# A nanobody against ferrous iron transport protein A

The target is ferrous iron transport protein A: MILPIANTERDYVILEVAGTDKLRQYLASLGIIKGKSLRIMSQGKTGTIILVNETRLALNYDIAKLITIA

The starting nanobody, numbered sequentially along its chain: QVQLQESGGGLVQAGGSLRLSCAASEHTDSIKTMGWFRQAPGKEREFVAAIDWKTGFPYYADSVKGRFTISRDNAKRTQYLQMSSLKPEDTAVYYCAASVVVLLTDSSSYVDYWGQGTQVTVSS

The two are predicted to dock like this:
Amino acid sequence: MILPIANTERDYVILEVAGTDKLRQYLASLGIIKGKSLRIMSQGKTGTIILVNETRLALNYDIAKLITIA
Amino acid sequence: QVQLQESGGGLVQAGGSLRLSCAASEHTDSIKTMGWFRQAPGKEREFVAAIDWKTGFPYYADSVKGRFTISRDNAKRTQYLQMSSLKPEDTAVYYCAASVVVLLTDSSSYVDYWGQGTQVTVSS
């Protein structure tokens, strides 16, 4: 499922990351790459907050939808 | 507590250029993102650009892509906004912003520190 529809306060494994080459490389440098885990901290109007490699990220829908998880 | 100070605002004719600077008053070790928002009279504050403080990865609002460039100098604790091809609709107060979170969003909800603002006026 894509990140913005997933339940909060849970860990997920990243299955796929879409987007331009530059964006995918940047997200990978933060630990957002296939096979790594993330935790969804919150979902709301202002976006999705995730925790990856002890770093908090705030993602708008256009970025969050590029991340497929299980 | 981080304090942010903008500079470089002013009056410029359409098609012109300005460079804004924003310096932090102390070490930025906790800062993950710096950026710019702007507010025109009678409008809501809107996102302009942000930069990942560690990597330099930039993120822009669609309205400024190709015209504005954000950069940073970590040693000087300063970020910069180079504005080119300025239009009258770019007229606003520009606010420096900083966050302890990596921002890939146009929302101001996650900004932790704001500057006082610097006026940019683009005449036709």

All structures and effects here come from computational prediction, and real binding may differ.

## CDR3 and the target's strands

The first candidate applies p.Val102Pro/p.Ser109Asp to the starting nanobody, our initial template. In the binder's CDR3 loop, Val102 forms backbone hydrogen bonds with target Arg56 and Ala58 and rests against Leu57, while Ser109 grazes target Thr46. Predicted affinity turns out far lower.

No reliable bound arrangement emerges. Proline lacks a backbone NH, so it probably disrupts pairing with the target's strand, though the aspartate may contribute.

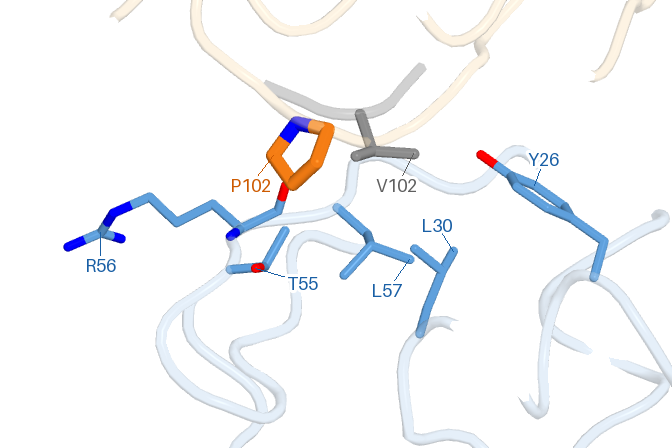
Binder p.Val102Pro laid onto the template's pose, with the old side chain gray, the new one orange, and target Tyr26, Leu30, Thr55, Arg56 and Leu57 blue. Only one of the repeated predictions is pictured each time, with dashes for its possible hydrogen bonds; the description keeps to bonds found in a majority of the models.

Next comes p.Thr105Ser/p.Tyr110Asp. Binder Thr105 touches target Ala58 and Asn60, while Tyr110 hydrogen-bonds to target Thr46 and lies across Thr46, Ile49 and Ala58. Once both substitutions are introduced, the modelled interaction weakens.

Ser105 keeps only the Ala58 contact, and Asp110 scarcely reaches Ile49 and Ala58. Both smaller side chains cover less of the target, and either could explain the loss.

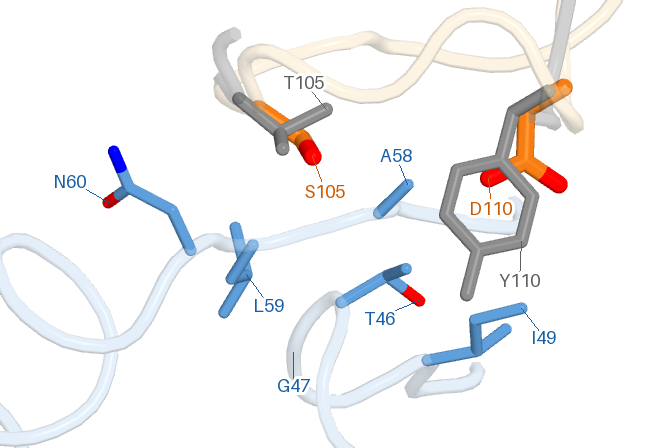
Binder p.Thr105Ser/p.Tyr110Asp near target Thr46, Ile49, Ala58 and Asn60.

## Where helix and strand meet

In p.Phe57Glu/p.Leu103Tyr, two binder loops change. Phe57 in CDR2 leans on the target's helix at Lys22, Leu23 and Tyr26, and Leu103 in CDR3 just brushes target Ala58. This pair is predicted to strongly disfavor binding.

The nanobody can no longer be placed with confidence. Trading an aromatic ring for a charge against a largely nonpolar patch is a plausible cause, but the two effects cannot be separated.

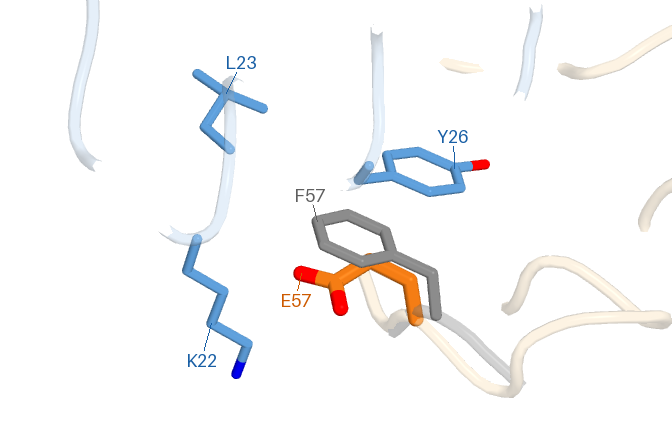
Binder p.Phe57Glu beside target Lys22, Leu23 and Tyr26.

The substitution p.Val102Ile adds one carbon to the binder valine that pairs with the target's strand and touches its Leu57. If you make this change, predicted binding goes up.

Ile102 preserves the backbone bonds and the Leu57 contact, and also reaches target Leu30 and Thr55. It likely fills spare room while keeping the beta-branched shape that suits a strand. This candidate becomes the template.

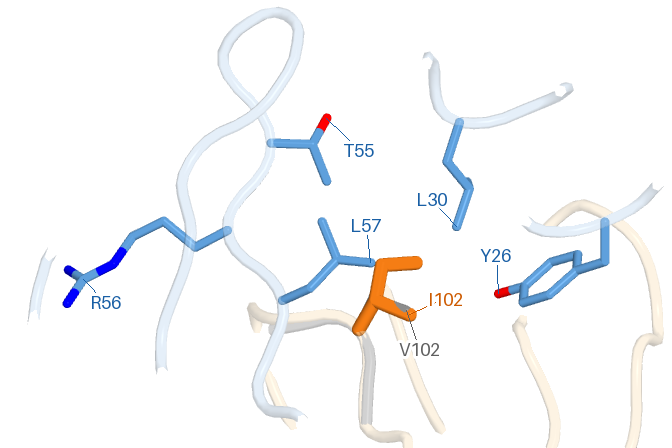
Binder p.Val102Ile among target Tyr26, Leu30, Thr55, Arg56 and Leu57.

## Around target Asn60

Binder Tyr59, in CDR2, hydrogen-bonds to Asn60 in a target loop. Following p.Tyr59His, the complex is expected to be less stable.

His59 makes no lasting contact with the target. Histidine can form hydrogen bonds too, but it probably falls short of the distance that tyrosine spans.

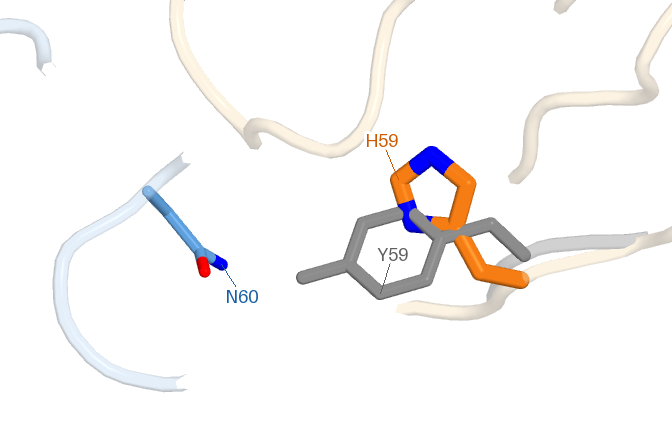
Binder p.Tyr59His with target Asn60.

Binder Thr105 sits against target Ala58 and Asn60, and here it is p.Thr105Asn whose consequences we follow: predicted binding improves.

Asn105 retains those contacts, adds one with target Leu59, and hydrogen-bonds to the backbone of target Thr46 and Leu59. Its amide, both a donor and an acceptor, appears to bridge two stretches of the target. The template now carries Ile102 and Asn105.

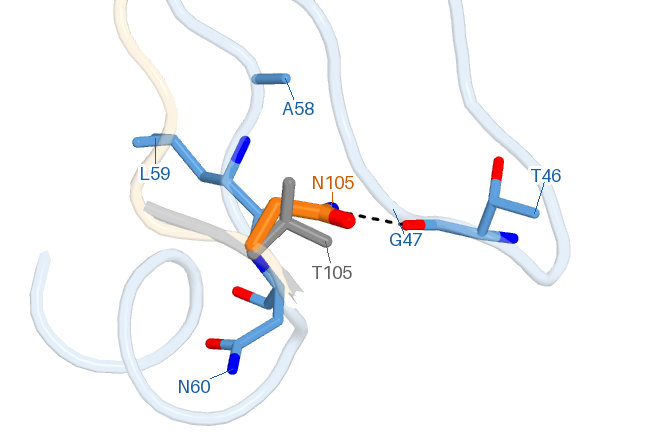
Binder p.Thr105Asn among target Thr46, Gly47, Ala58, Leu59 and Asn60.

The candidate p.Asp52Phe/p.Asn105Ile replaces that bridging asparagine along with CDR2's Asp52, which touches and hydrogen-bonds to target Tyr26. Computed affinity comes out much lower.

The prediction settles on no dependable complex. Neither new side chain can make the hydrogen bonds of its predecessor, and phenylalanine may also crowd the site, but each one's share of the loss is unknown.

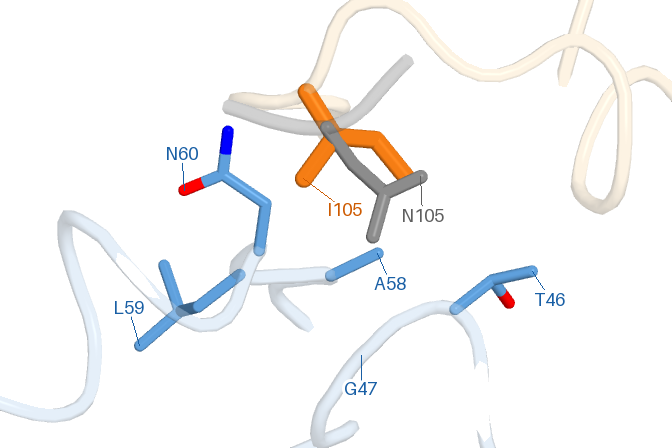
Binder p.Asn105Ile near target Thr46, Gly47, Ala58, Leu59 and Asn60.

## The flanks of CDR3

With p.Ser107Asp/p.Tyr110Asp, two binder residues touching target Thr46 become acidic. Tyr110 also hydrogen-bonds to that threonine and covers target Ile49 and Ala58. Once the pair is introduced, the predicted interaction weakens sharply.

Asp107 gains a hydrogen bond to Thr46, but Asp110 gives up nearly all of tyrosine's contacts. Binder Asn105 also loses its bonds to the target backbone and its contact with Leu59, suggesting that the disturbance spreads along the loop.

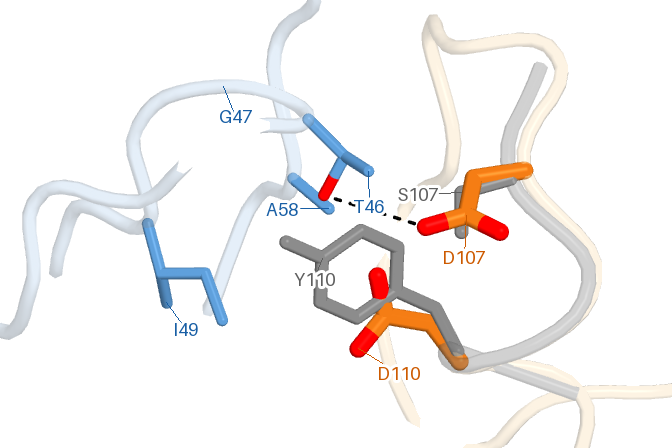
Binder p.Ser107Asp/p.Tyr110Asp beside target Thr46, Gly47, Ile49 and Ala58.

Near the start of CDR3, p.Ser99Ala removes a hydroxyl from a residue with no consistent target contact. The substitution has a roughly neutral influence on modelled binding.

Ala99 does not engage the target either, so the hydroxyl seems to matter little. The template keeps its serine.

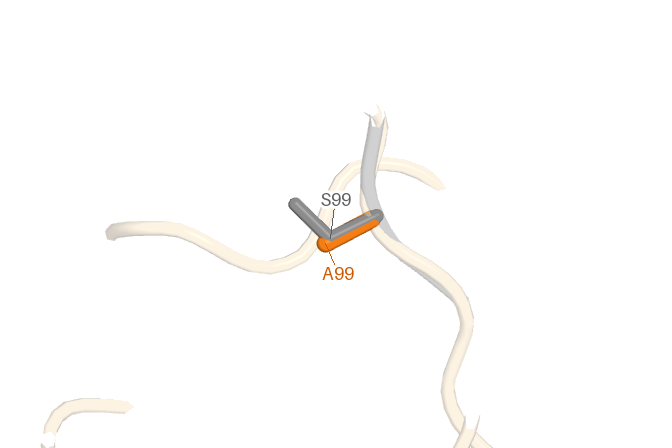
Binder p.Ser99Ala, with no target residue close enough to draw.

## CDR2 and target Tyr26

In the current template, binder Phe57 rests on target Leu23 and Tyr26. If you make p.Phe57Leu, predicted binding goes down steeply.

The binder's position becomes uncertain. Leucine is still hydrophobic, so this patch seems to need something more, perhaps the size or flat face of a ring.

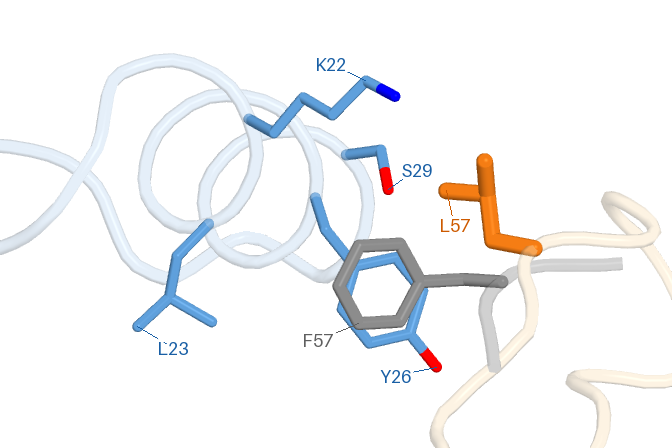
Binder p.Phe57Leu with target Lys22, Leu23, Tyr26 and Ser29.

Binder Asp52 contacts target Tyr26 and shares a hydrogen bond with it. Following p.Asp52Glu, which lengthens the side chain and keeps the charge, the modelled complex is less stable.

Glu52 makes the same contacts, so they do not explain the result. Holding a more flexible side chain in place may carry a cost.

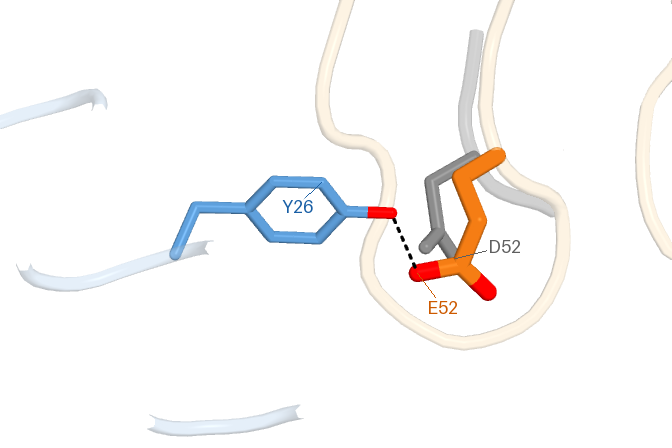
Binder p.Asp52Glu next to target Tyr26.

## Between target Thr46 and Ala58

Binder Tyr110 spans target Thr46, Ile49 and Ala58, with a hydrogen bond to the threonine. This time p.Tyr110Asp is examined alone: predicted binding worsens.

Asp110 only skims Ile49 and Ala58, and binder Asn105 again loses its hydrogen bonds and its contact with target Leu59. The tyrosine therefore seems to support the asparagine's position as well as covering the target. The drop was larger with p.Ser107Asp included, which suggests that the second acid adds harm despite its hydrogen bond.

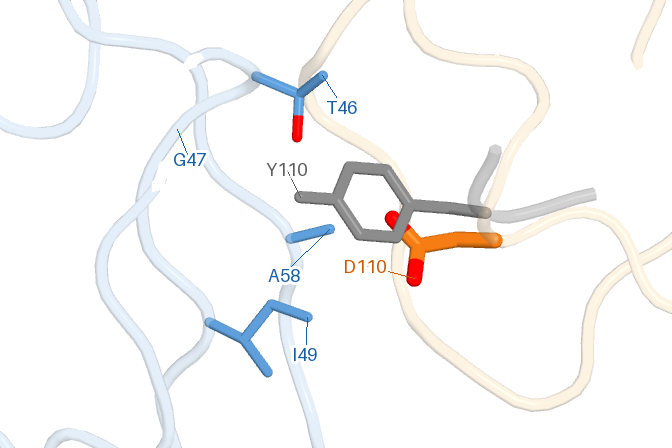
Binder p.Tyr110Asp near target Thr46, Gly47, Ile49 and Ala58.

The substitution p.Asn105Val removes the binder amide that bonds to the backbone of target Thr46 and Leu59. Expected affinity turns out lower.

Val105 still touches target Ala58, Leu59 and Asn60, but the hydrogen bonds are gone. This points to polar bonding as the source of asparagine's advantage.

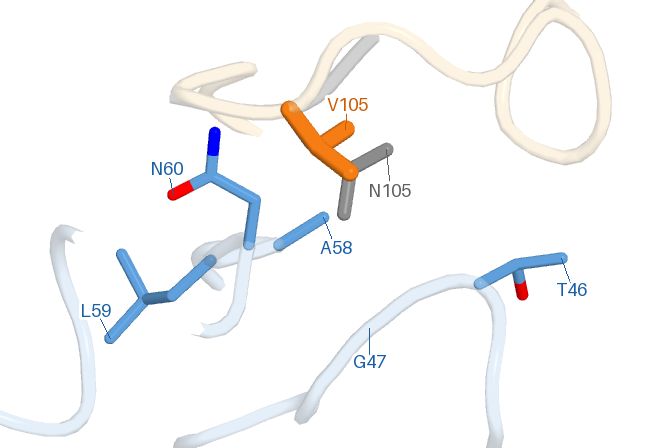
Binder p.Asn105Val among target Thr46, Gly47, Ala58, Leu59 and Asn60.

## The helix face and the strand's edge

With p.Phe57Ile, a branched side chain replaces the binder ring lying on target Leu23 and Tyr26. Once it is introduced, the computed interaction weakens greatly.

No trustworthy placement is found. Isoleucine fares like leucine, strengthening the inference that aromatic shape matters here beyond hydrophobicity.

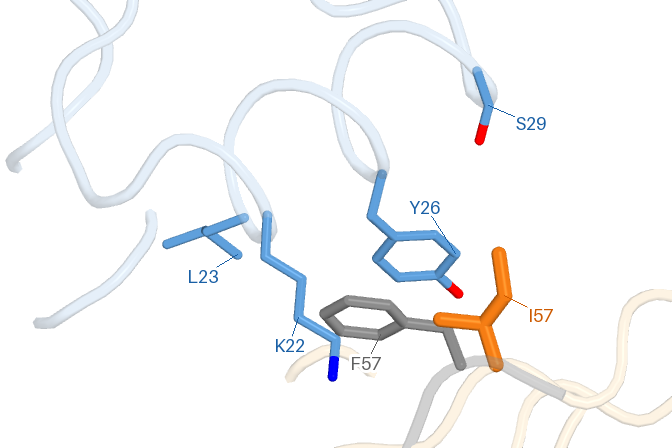
Binder p.Phe57Ile beside target Lys22, Leu23, Tyr26 and Ser29.

Binder Leu103 makes only glancing contact with target Ala58. Placing p.Leu103Asp in this part of CDR3 heavily disfavors predicted binding.

There is no convincing bound structure, and leucine's sparse contacts do not explain why. It may help shape the loop between binder residues 102 and 104, which both pair with the target backbone.

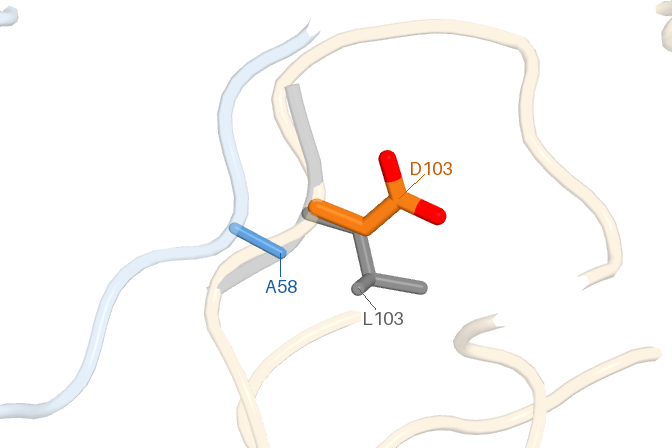
Binder p.Leu103Asp with target Ala58.

The candidate p.Thr33Ser/p.Thr55Val changes two binder threonines. Thr33 in CDR1 has no persistent target contact, and Thr55 in CDR2 lightly brushes target Tyr26. If you make both substitutions, modelled binding goes up.

Ser33 stays out of contact, while Val55 settles against Tyr26. Exchanging a hydroxyl for a methyl plausibly suits the aromatic surface, although neither substitution is tested alone. Both join the template.

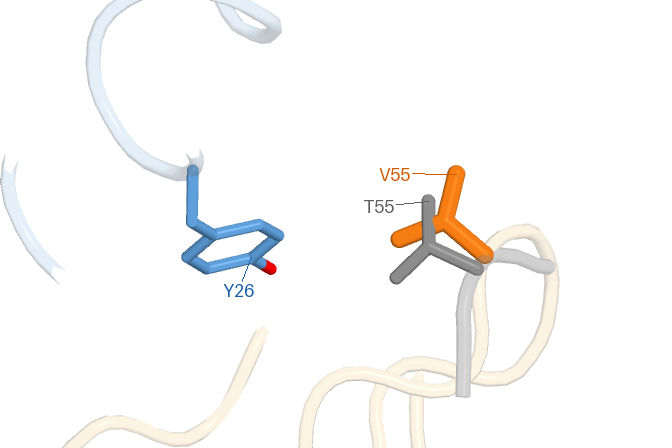
Binder p.Thr55Val next to target Tyr26.

## Beside target Ile63

In this template, binder Tyr59 hydrogen-bonds to target Asn60 and also lies against Ile63. Following p.Tyr59Arg, the complex is predicted to be less stable.

Arg59 holds neither contact. Arginine has ample length, so together with the histidine result this suggests that the site favors tyrosine's combination of reach, rigidity and a terminal hydroxyl.

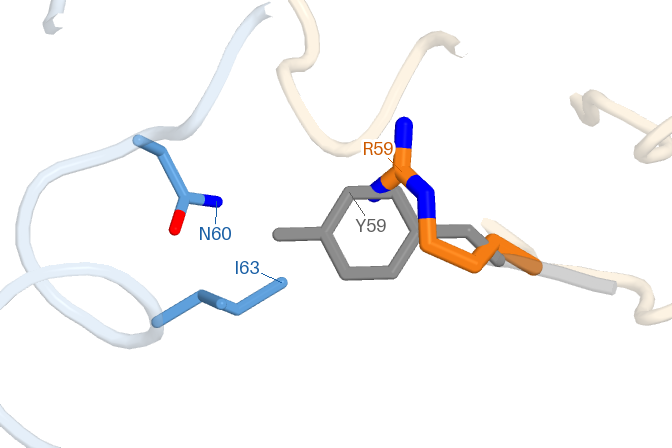
Binder p.Tyr59Arg near target Asn60 and Ile63.

In p.Tyr59Ser/p.Leu104Met, the same tyrosine changes along with binder Leu104, which nestles among target Tyr26, Leu59 and Ile63 and pairs its backbone with target Ala58 and Asn60. The consequence of this pair is that predicted binding worsens greatly.

Ser59 loses touch with the target, while Met104 keeps leucine's contacts and adds target Leu27. Losing tyrosine probably hurts, as it does in the other candidates, but the more flexible methionine may cost something too.

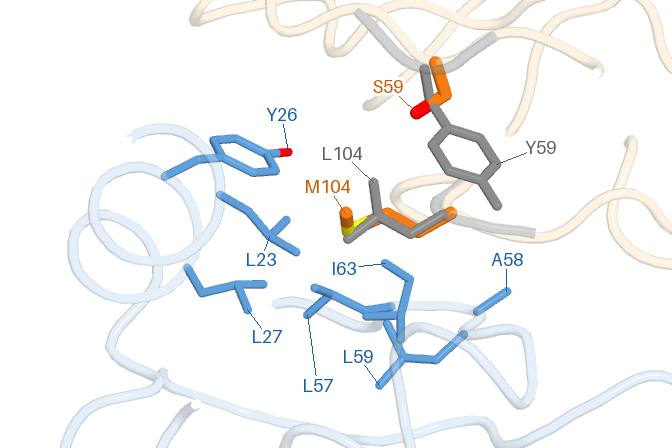
Binder p.Tyr59Ser/p.Leu104Met with target residues including Tyr26, Leu27, Ala58, Leu59 and Ile63.

## The whole interface

The best design carries p.Thr33Ser/p.Thr55Val/p.Val102Ile/p.Thr105Asn. Its interface is modelled with confidence, and it is predicted to bind far better than the starting nanobody.

Its sequence: QVQLQESGGGLVQAGGSLRLSCAASEHTDSIKSMGWFRQAPGKEREFVAAIDWKVGFPYYADSVKGRFTISRDNAKRTQYLQMSSLKPEDTAVYYCAASVVILLNDSSSYVDYWGQGTQVTVSS

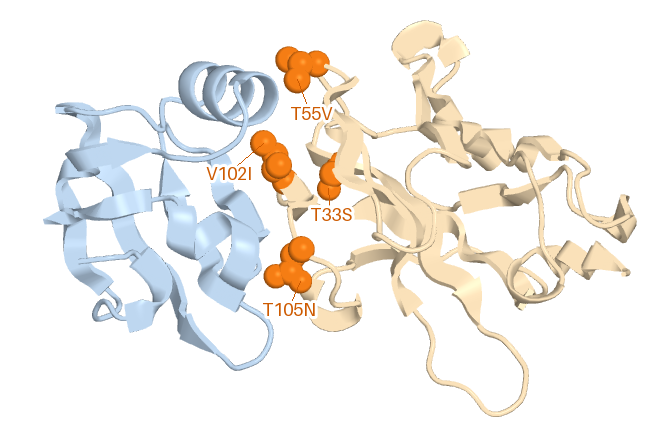
The final complex, with the target pale blue, the binder pale orange and the side chains that differ from the start as orange spheres.

The predictions favor a CDR3 whose residues 102 and 104 pair with the target backbone at Arg56, Ala58 and Asn60, while isoleucine and leucine at those positions fill the nonpolar space between strand and helices. They also favor asparagine at binder position 105, to bond with the backbone of target Thr46 and Leu59, and tyrosine at 110, to cover target Thr46, Ile49 and Ala58.

In CDR2, the preferred arrangement surrounds target Tyr26 with a short acid at 52, an aromatic ring at 57 and possibly a small nonpolar residue at 55, whose benefit is seen only alongside Ser33. Tyrosine at binder position 59 reaches target Asn60 and Ile63.

The predictions argue against aliphatic replacements for binder Phe57, aspartate at 103 or 110, a longer acid at 52, and giving up the hydrogen bonds at 59 or 105. Proline in the paired stretch of CDR3 is probably best avoided as well. The predicted gains come from modest changes that add close contact or hydrogen bonds while leaving the backbone pairing intact.